# Side-chain swaps in a minibinder against a GCN5-related N-acetyltransferase

The target is a GCN5-related N-acetyltransferase from Terriglobia.

Target sequence: MRLEPLSIAAAPALLAMMRLMQIDDPWSVPFDEARALAAVELMLRNPNFGLAWFLEHDGRHIGYIVLSWDYSLEYGGRNAWVDEFFIFSEFRGKGFGAQALELFEQEALAAGATAIHLGVNPGNPAEHLYRRSGFVGHQRYLMTKFLS

Starting binder: SDEDDEENKEMAEKLLEKIEKLVEIGAERGINRDLLRELIEVLLELLGIIEGDSDDEEKQEKVLEKAEKIIEKFEKFEEEAEEEEEEED

Predicted structure:
Amino acid sequence: MRLEPLSIAAAPALLAMMRLMQIDDPWSVPFDEARALAAVELMLRNPNFGLAWFLEHDGRHIGYIVLSWDYSLEYGGRNAWVDEFFIFSEFRGKGFGAQALELFEQEALAAGATAIHLGVNPGNPAEHLYRRSGFVGHQRYLMTKFLS
Amino acid sequence: SDEDDEENKEMAEKLLEKIEKLVEIGAERGINRDLLRELIEVLLELLGIIEGDSDDEEKQEKVLEKAEKIIEKFEKFEEEAEEEEEEED
């Protein structure tokens, strides 16, 4: 497996995969294609915000993963979020998720990140994958306030 | 050959425009997931030809044929959907 960097020309492919992800693991806000495209374009121009890759296996694109950069005094500096993570259903349960997370970790380490974070809903089958990959759960609530 | 590579790149650019539109339409309408996945893969394969990541002419030609077939398949699907809407009026 390889991480293939997102190019601006491939943004339509990413957005289509993001729409597919909404079926199985919807965002906490409504998906808006124009807003998502603008965010992707801004991230591509400003890699300090984050990075996106397609997951490639044996010459085929099987999904995508998105890194959001963060900075935390608690975790001693730069850290990374698995912001988005999607694999087409026909490629699930074959170890590709673990391979993708390992490659993501290597990218984060190379950039000097000290921790990797993600959010996962209770009961989501992906939780088993994350725990096997070394993620540990917190007892904190993630709370969001929308700013107009 | 260089001439064949240039022809395949030009064809890939033309097909890419159509495929991009079909991916956007298909994703928005929630079409069959297998069809959308094939459109997405063809989009990325066409970009590979344009960017010079694929230098195998036989593989390039197969990608171009695959793109043409999936465009025809999708356009046929759209025509059938439009006919159903008109009949409901």
């Amino acid at each position: 497996m390889r991480l293939e960097p997102l190019s601006i020309a491939a943004a339509p492919a990413l957005l289509a995969m993001m729409r597919l992800m909404q079926i199985d693991d919807p965002w906490s806000v409504p998906f808006d294609e124009a807003r998502a495209l603008a965010a992707v374009e801004l991230m591509l121009r400003n890699p300090n915000f984050g990075l996106a890759w397609f997951l490639e296996h044996d010459g085929r694109h099987i999904g995508y993963i998105v890194l959001s950069w963060d900075y935390s005094l608690e975790y001693g500096g730069r850290n990374a979020w698995v912001d988005e993570f999607f694999i087409f259903s026909e490629f699930r349960g074959k170890g590709f998720g673990a391979q993708a997370l390992e490659l993501f970790e290597q990218e984060a380490l190379a950039a000097g990140a000290t921790a990797i974070h993600l959010g996962v809903n209770p009961g989501n089958p992906a939780e088993h994958l994350y725990r096997r990959s070394g993620f540990v759960g917190h007892q904190r609530y993630l709370m969001t306030k929308f700013l107009s | 050959s260089d001439e064949d590579d240039e022809e395949n790149k030009e064809m890939a650019e033309k097909l890419l425009e159509k495929i991009e539109k079909l991916v956007e339409i298909g994703a928005e309408r929630g079409i069959n997931r297998d069809l959308l996945r094939e459109l997405i893969e063809v989009l990325l394969e066409l970009l590979g030809i344009i960017e010079g990541d694929s230098d195998d002419e036989e593989k390039q030609e197969k990608v171009l044929e695959k793109a043409e077939k999936i465009i025809e398949k999708f356009e046929k699907f759209e025509e059938e959907a439009e006919e159903e809407e008109e009949e409901e009026d």

All structures and changes in binding here are computed predictions, not measurements.

## L44F and L47V

Judged against the starting design, the L44F/L47V variant's predicted hold on the target is firmer. Both swaps sit in binder helix 2. Phe44 keeps leucine's contacts with target Ala13, Phe54 and His61 and adds Met17, while Val47 still covers target Ala9 and Ala10. The ring plausibly fills this largely hydrophobic patch better, though either swap could be responsible. This variant becomes the incumbent.

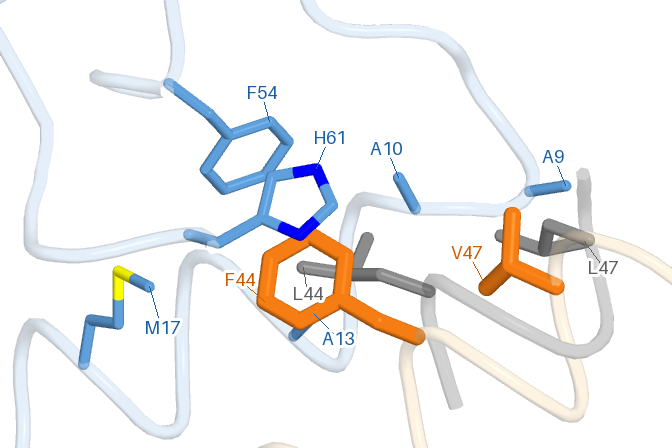
L44F and L47V near target Ala9, Ala10, Ala13, Met17, Phe54 and His61, with old side chains gray, new ones orange and target residues blue. These views use one predicted model apiece and draw its polar contacts as dashes; a bond that most other predictions lack is treated as absent in the text.

## R33N and L43I

Swapped into the incumbent, R33N and L43I impair predicted binding. In helix 2, Arg33 lies against target Ile23 and forms a salt bridge with Asp24. Short, neutral asparagine does neither and only grazes target Leu20. Ile43 keeps target Ala13 and adds Pro12, so the arginine's loss is the more obvious suspect.

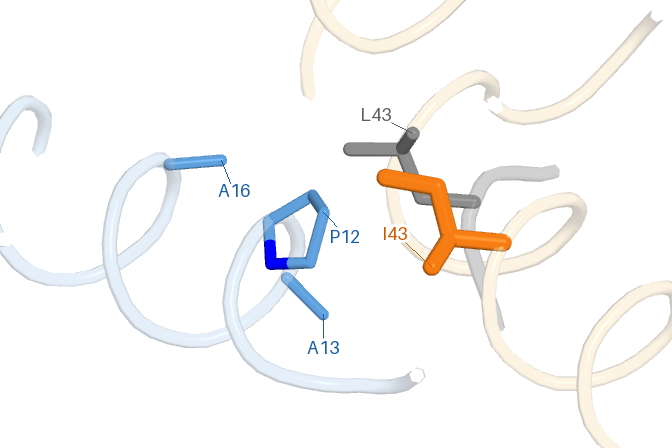
L43I beside target Pro12, Ala13 and Ala16.

## R33Y and E51Y

R33Y with E51Y is worth a look, because the pair sharply impairs predicted binding. Tyr33 finds target Leu20, Phe86, Phe88 and Ser89, hydrogen bonding to the Ser89 backbone, but abandons Ile23 and Asp24. Further along helix 2, Tyr51 keeps target Ala9 and loses glutamate's hydrogen bond to Ser7. The new aromatic contacts apparently don't make up for what goes.

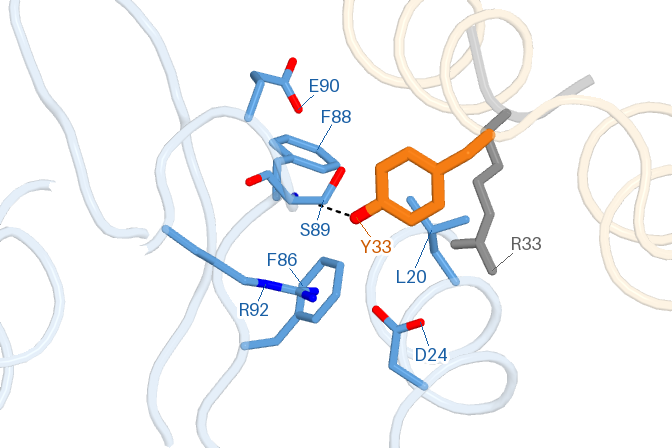
R33Y among target Leu20, Asp24, Phe86, Phe88, Ser89, Glu90 and Arg92.

## E24G and E28Q

With E24G and E28Q, the modelled hold is neither firmer nor looser than the incumbent's. On helix 1, position 24 only brushes target Arg19 and Glu33 with either residue, and position 28 has no lasting contact. There seems little to lose here, and the incumbent stays.

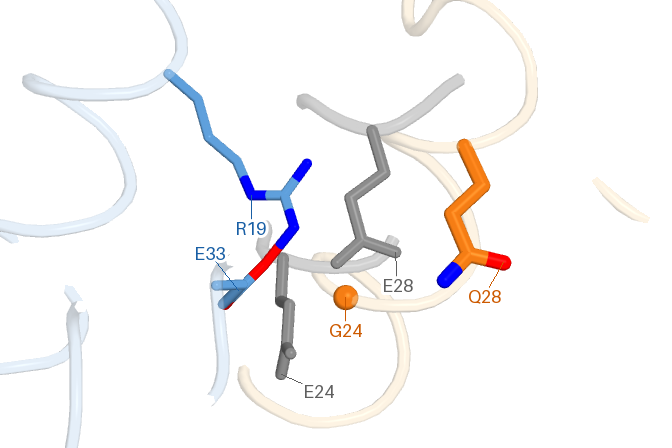
E24G and E28Q near target Arg19 and Glu33, with the old binder laid onto the new pose.

## L16M and E20M

Introducing L16M and E20M into helix 1 boosts predicted binding. Met16 rests on target Pro12, as leucine did. Glu20 also touched Pro12, but put its negative charge near target Glu33. Met20 removes that repulsion and reaches target Ala16, a plausible source of the gain, though the swaps aren't separated. This is the new incumbent, with Phe44 and Val47 carried along.

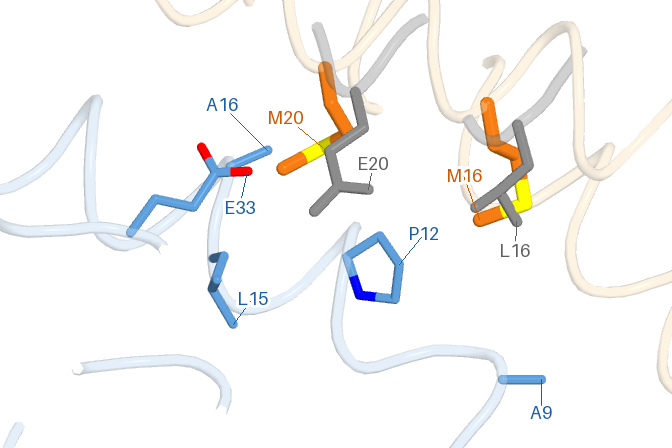
E20M and L16M near target Ala9, Pro12, Leu15, Ala16 and Glu33.

## R33L and V47K

R33L plus V47K deserves a look, as it weakens computed binding. Leu33 hardly reaches target Ile23 and cannot pair with Asp24. Lys47 keeps target Ala9 and Ala10 and gains a salt bridge to Glu4, yet the variant still slips. Again, replacing Arg33 accompanies a loss.

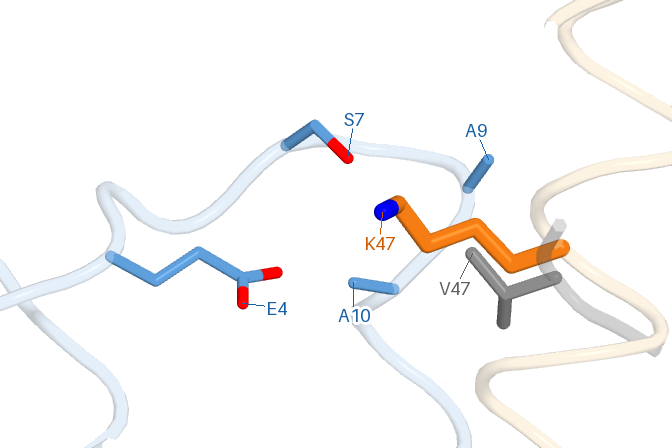
V47K beside target Glu4, Ser7, Ala9 and Ala10.

## A27L and L36R

Against the incumbent, the A27L/L36R variant's predicted grip is far looser. Ala27 in helix 1 just skims the target, whereas Leu27 presses on target Arg19 and Leu20. Arg36 in helix 2 keeps the Leu20 contact but brings charge to a greasy spot. Binder Arg33 loses both its partners and Arg37 leaves target Phe88, suggesting that the added bulk unsettles this end of the interface.

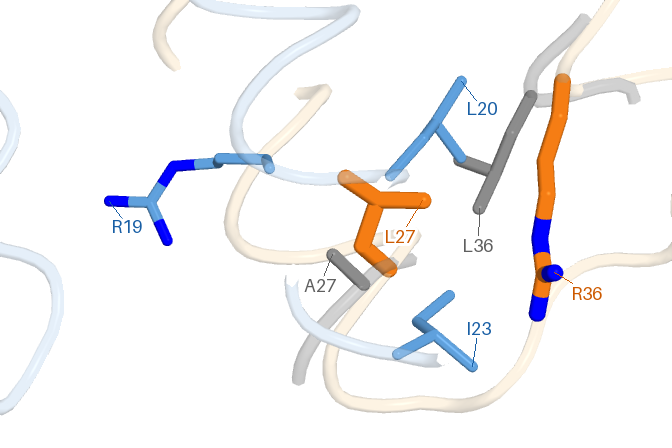
L36R and A27L near target Arg19, Leu20 and Ile23.

## L36I and E51K

Put into the incumbent, L36I and E51K leave expected binding about the same. Ile36 covers target Leu20 as leucine does, a conservative exchange. Lys51 stays against target Ala9 without the Ser7 hydrogen bond, so that bond looks dispensable. Neither swap is kept.

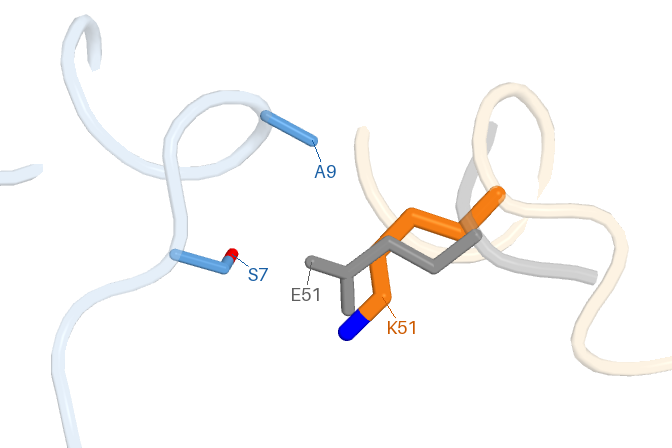
E51K beside target Ser7 and Ala9.

## I40M and E51D

I40M with E51D merits attention, because predicted binding falls steeply. Ile40, in the middle of helix 2, touches target Ala16, Met17, Leu20 and Phe88. Methionine gains Ala13 but loses Phe88, and binder Arg37 loses it too. The shorter Asp51 keeps the bond to target Ser7 but lets go of Ala9. Lost nonpolar packing at either site could explain the drop.

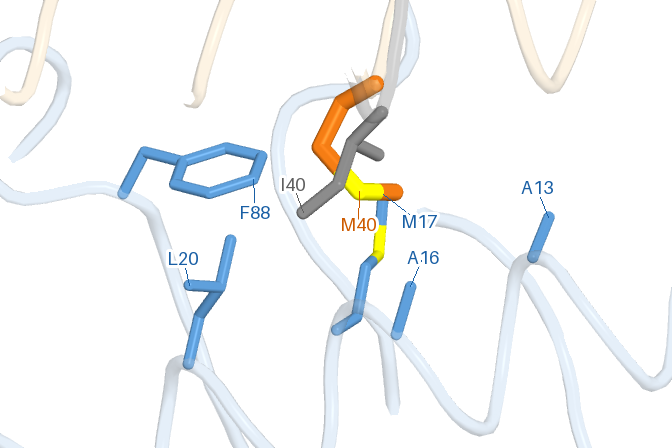
I40M among target Ala13, Ala16, Met17, Leu20 and Phe88.

## M20F and L43Y

The M20F/L43Y variant's computed hold is much looser than the incumbent's. Phe20 keeps target Pro12 but trades Ala16 for Leu15 and Glu33. Tyr43 adds Pro12 to leucine's Ala13 contact and hydrogen bonds to the target's Ala9 backbone. Meanwhile binder Met16 comes off Pro12 and Ile40 off Leu20, so the rings may be crowding the target helix.

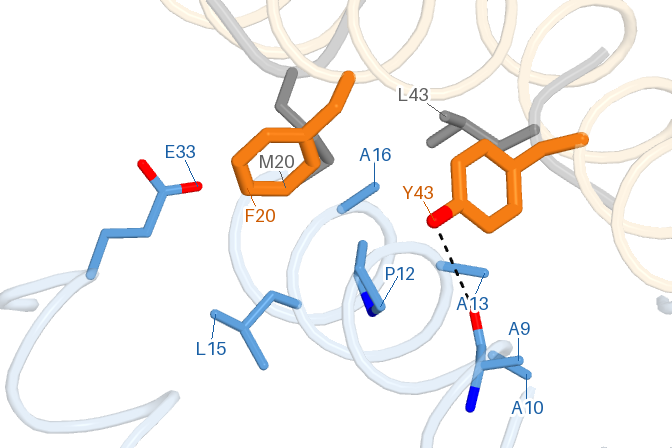
M20F and L43Y near target Ala9, Ala10, Pro12, Ala13, Leu15, Ala16 and Glu33.

## L43S and E51Y

Made in the incumbent, L43S and E51Y reduce predicted binding. Small, polar Ser43 scarcely meets target Ala13, which leucine covers. Tyr51 again keeps target Ala9 without bonding to Ser7. Since the Lys51 variant tolerates losing that bond, thinner packing at 43 or the ring at 51 is a likelier cause.

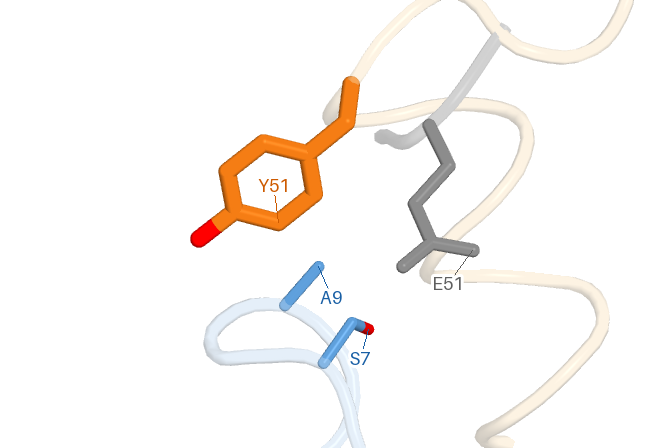
E51Y beside target Ser7 and Ala9.

## E41V and F44V

E41V with F44V is worth examining, because it badly impairs modelled binding. In helix 2, Val41 gives up glutamate's salt bridge to target Arg60 and only brushes Phe88. Val44 still touches target Phe54 and His61 but no longer Ala13 or Met17, probably leaving the patch underfilled. Two β-branched residues may also make the helix less stable.

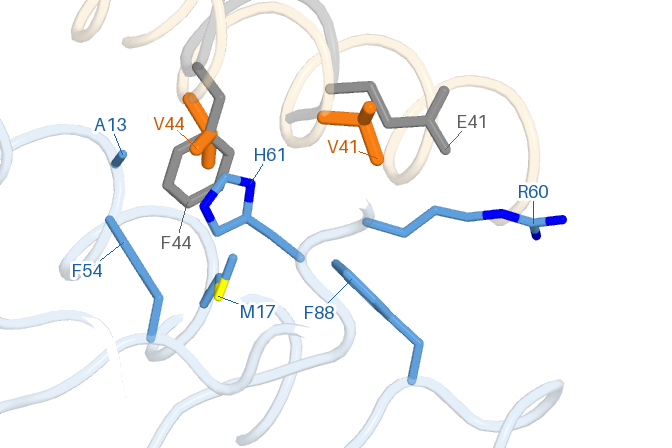
F44V and E41V near target Ala13, Met17, Phe54, Arg60, His61 and Phe88.

## L43V and V47W

Next to the incumbent, L43V/V47W has a far looser predicted hold. Val43 touches target Pro12 as well as Ala13. Trp47 hydrogen bonds to the target's Ala9 backbone but loses Ala10, and binder Glu51 parts from Ser7. An indole may be too large to sit flush against these alanines.

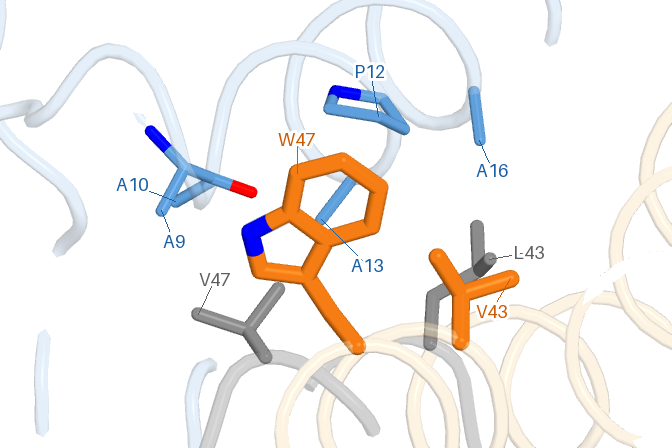
V47W and L43V near target Ala9, Ala10, Pro12, Ala13 and Ala16.

## M16L and F44W

Swapping in M16L and F44W greatly impairs expected binding. Leu16, the starting residue, touches target Pro12 just as methionine does. Trp44 keeps target Ala13, Phe54 and His61 and spreads to Glu4 and Ala10, but misses Met17. Leu44 and Val44 miss it too, hinting that phenylalanine has the size and shape to reach it.

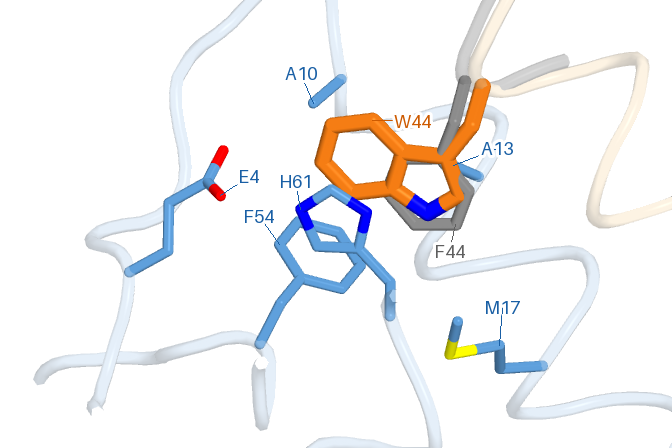
F44W among target Glu4, Ala10, Ala13, Met17, Phe54 and His61.

## A27P and L43Y

A27P with L43Y bears a look, since it sharply lowers predicted binding. Pro27 makes only a glancing contact with target Arg19, and proline tends to disrupt helices. Tyr43 again reaches target Pro12 and the Ala9 backbone, and binder Met16 again loses Pro12. That repeat suggests tyrosine displaces its neighbour, though proline may share the blame.

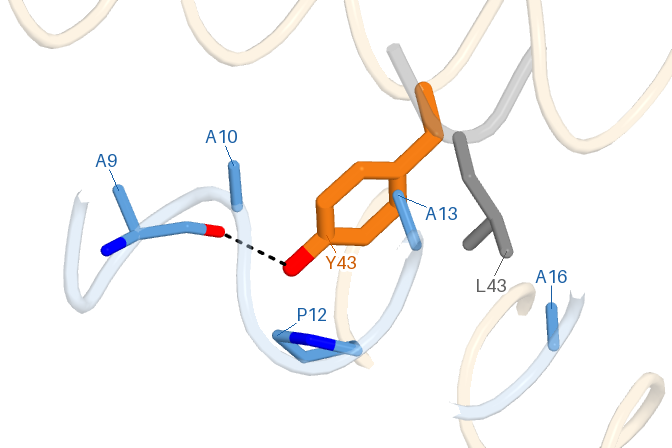
L43Y near target Ala9, Ala10, Pro12, Ala13 and Ala16.

## E24R and A27R

Judged against the incumbent, the E24R/A27R variant's modelled hold is looser. In this incumbent, Glu24 forms a salt bridge with target Arg19 while sitting near Glu33. Arg24 reverses that, pairing with Glu33 and facing a like charge in Arg19. Arg27 also lies against Arg19, as well as target Ile23, so positive charge or bulk may be piling up there.

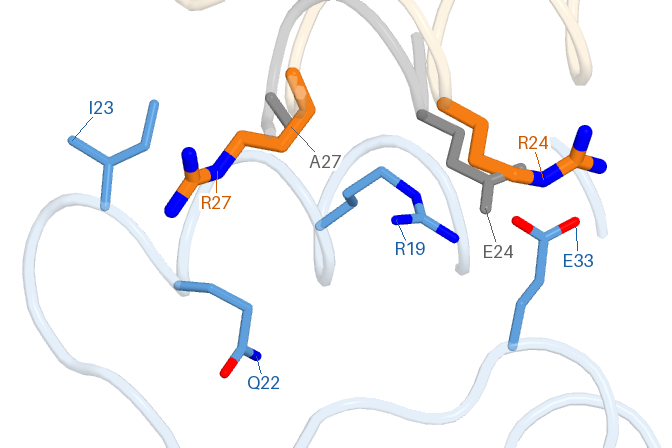
E24R and A27R near target Arg19, Gln22, Ile23 and Glu33.

## E24S and R37K

Swapped into the incumbent, E24S and R37K do not appreciably alter predicted binding. Ser24 replaces the salt bridge to target Arg19 with a hydrogen bond. In helix 2, Lys37 preserves arginine's packing on target Phe88 and its salt bridge to Glu90, and adds Leu20. Lysine seems to do much the same job, and the incumbent stays.

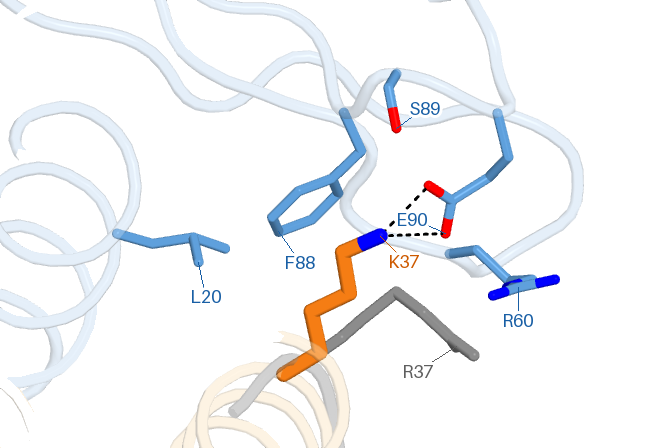
R37K near target Leu20, Arg60, Phe88, Ser89 and Glu90.

## E24K and E41M

E24K with E41M is worth a look, because it doesn't really move computed binding. Lys24 lies along target Arg19 without a salt bridge, and Met41 trades the bridge to target Arg60 for packing on Phe88. Neither ion pair looks essential, which points toward Val44 or valine's helix penalty in the E41V/F44V loss. The incumbent is unchanged.

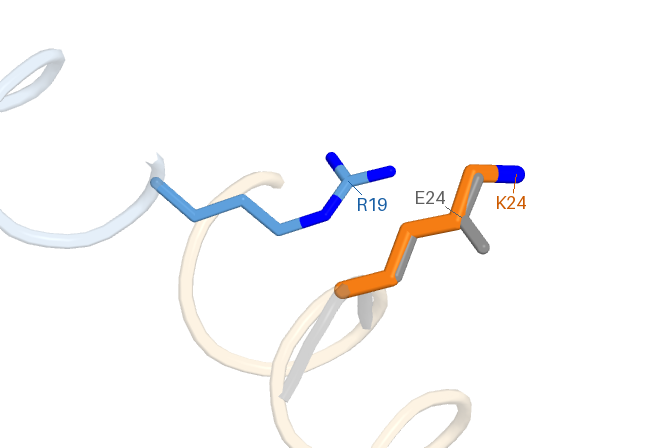
E24K beside target Arg19.

## E24Q and R37Y

The predicted hold of E24Q/R37Y is neither firmer nor looser than the incumbent's. Gln24 still lies against target Arg19. Tyr37 loses the bridge to target Glu90 but keeps Phe88, adds Phe91, and hydrogen bonds to Arg60 and the His61 backbone. It also ends arginine's like-charge encounter with Arg60. Gains and losses may cancel, and neither swap is kept.

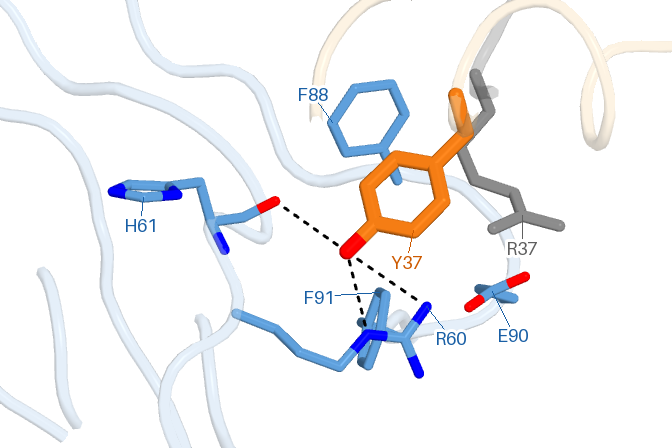
R37Y near target Arg60, His61, Phe88, Glu90 and Phe91.

## What this target wants from a binder

The best design carries L16M, E20M, L44F and L47V, and is predicted to bind far better than the start.

Final binder: SDEDDEENKEMAEKLMEKIMKLVEIGAERGINRDLLRELIEVLFELVGIIEGDSDDEEKQEKVLEKAEKIIEKFEKFEEEAEEEEEEED

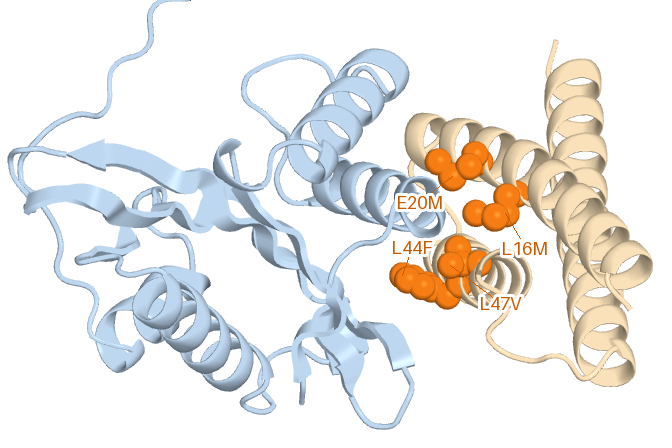
The final complex, with the target pale blue, the binder pale orange and side chains that differ from the start as orange spheres.

Every swap was tested with a partner, so preferences at single positions are inferences. The predictions favor a closely fitted hydrophobic stripe on binder helix 2: leucine or isoleucine at 36 on target Leu20, Ile40 reaching Phe88, Leu43 on Ala13, Phe44 spanning Ala13, Met17, Phe54 and His61, and compact Val47 over Ala9 and Ala10. On helix 1 they favor flexible, nonpolar methionines at 16 and 20, around target Pro12 and Ala16.

Among the binder's charged residues, Arg33 looks most worth keeping, since every variant that replaces it loses the pairing with target Asp24 and fares worse. Position 37 accepts arginine, lysine or tyrosine, all touching target Phe88. Position 41 accepts glutamate or methionine, 51 accepts glutamate or lysine, and 24 is broadly tolerant.

The predictions argue against an acid at 20 near target Glu33, charge at 36 or 47, bulk or proline at 27, large rings at 20, 43, 47 or 51, and either valine or tryptophan at 44. They favor a snug fit across the whole face over extra contacts from any one side chain.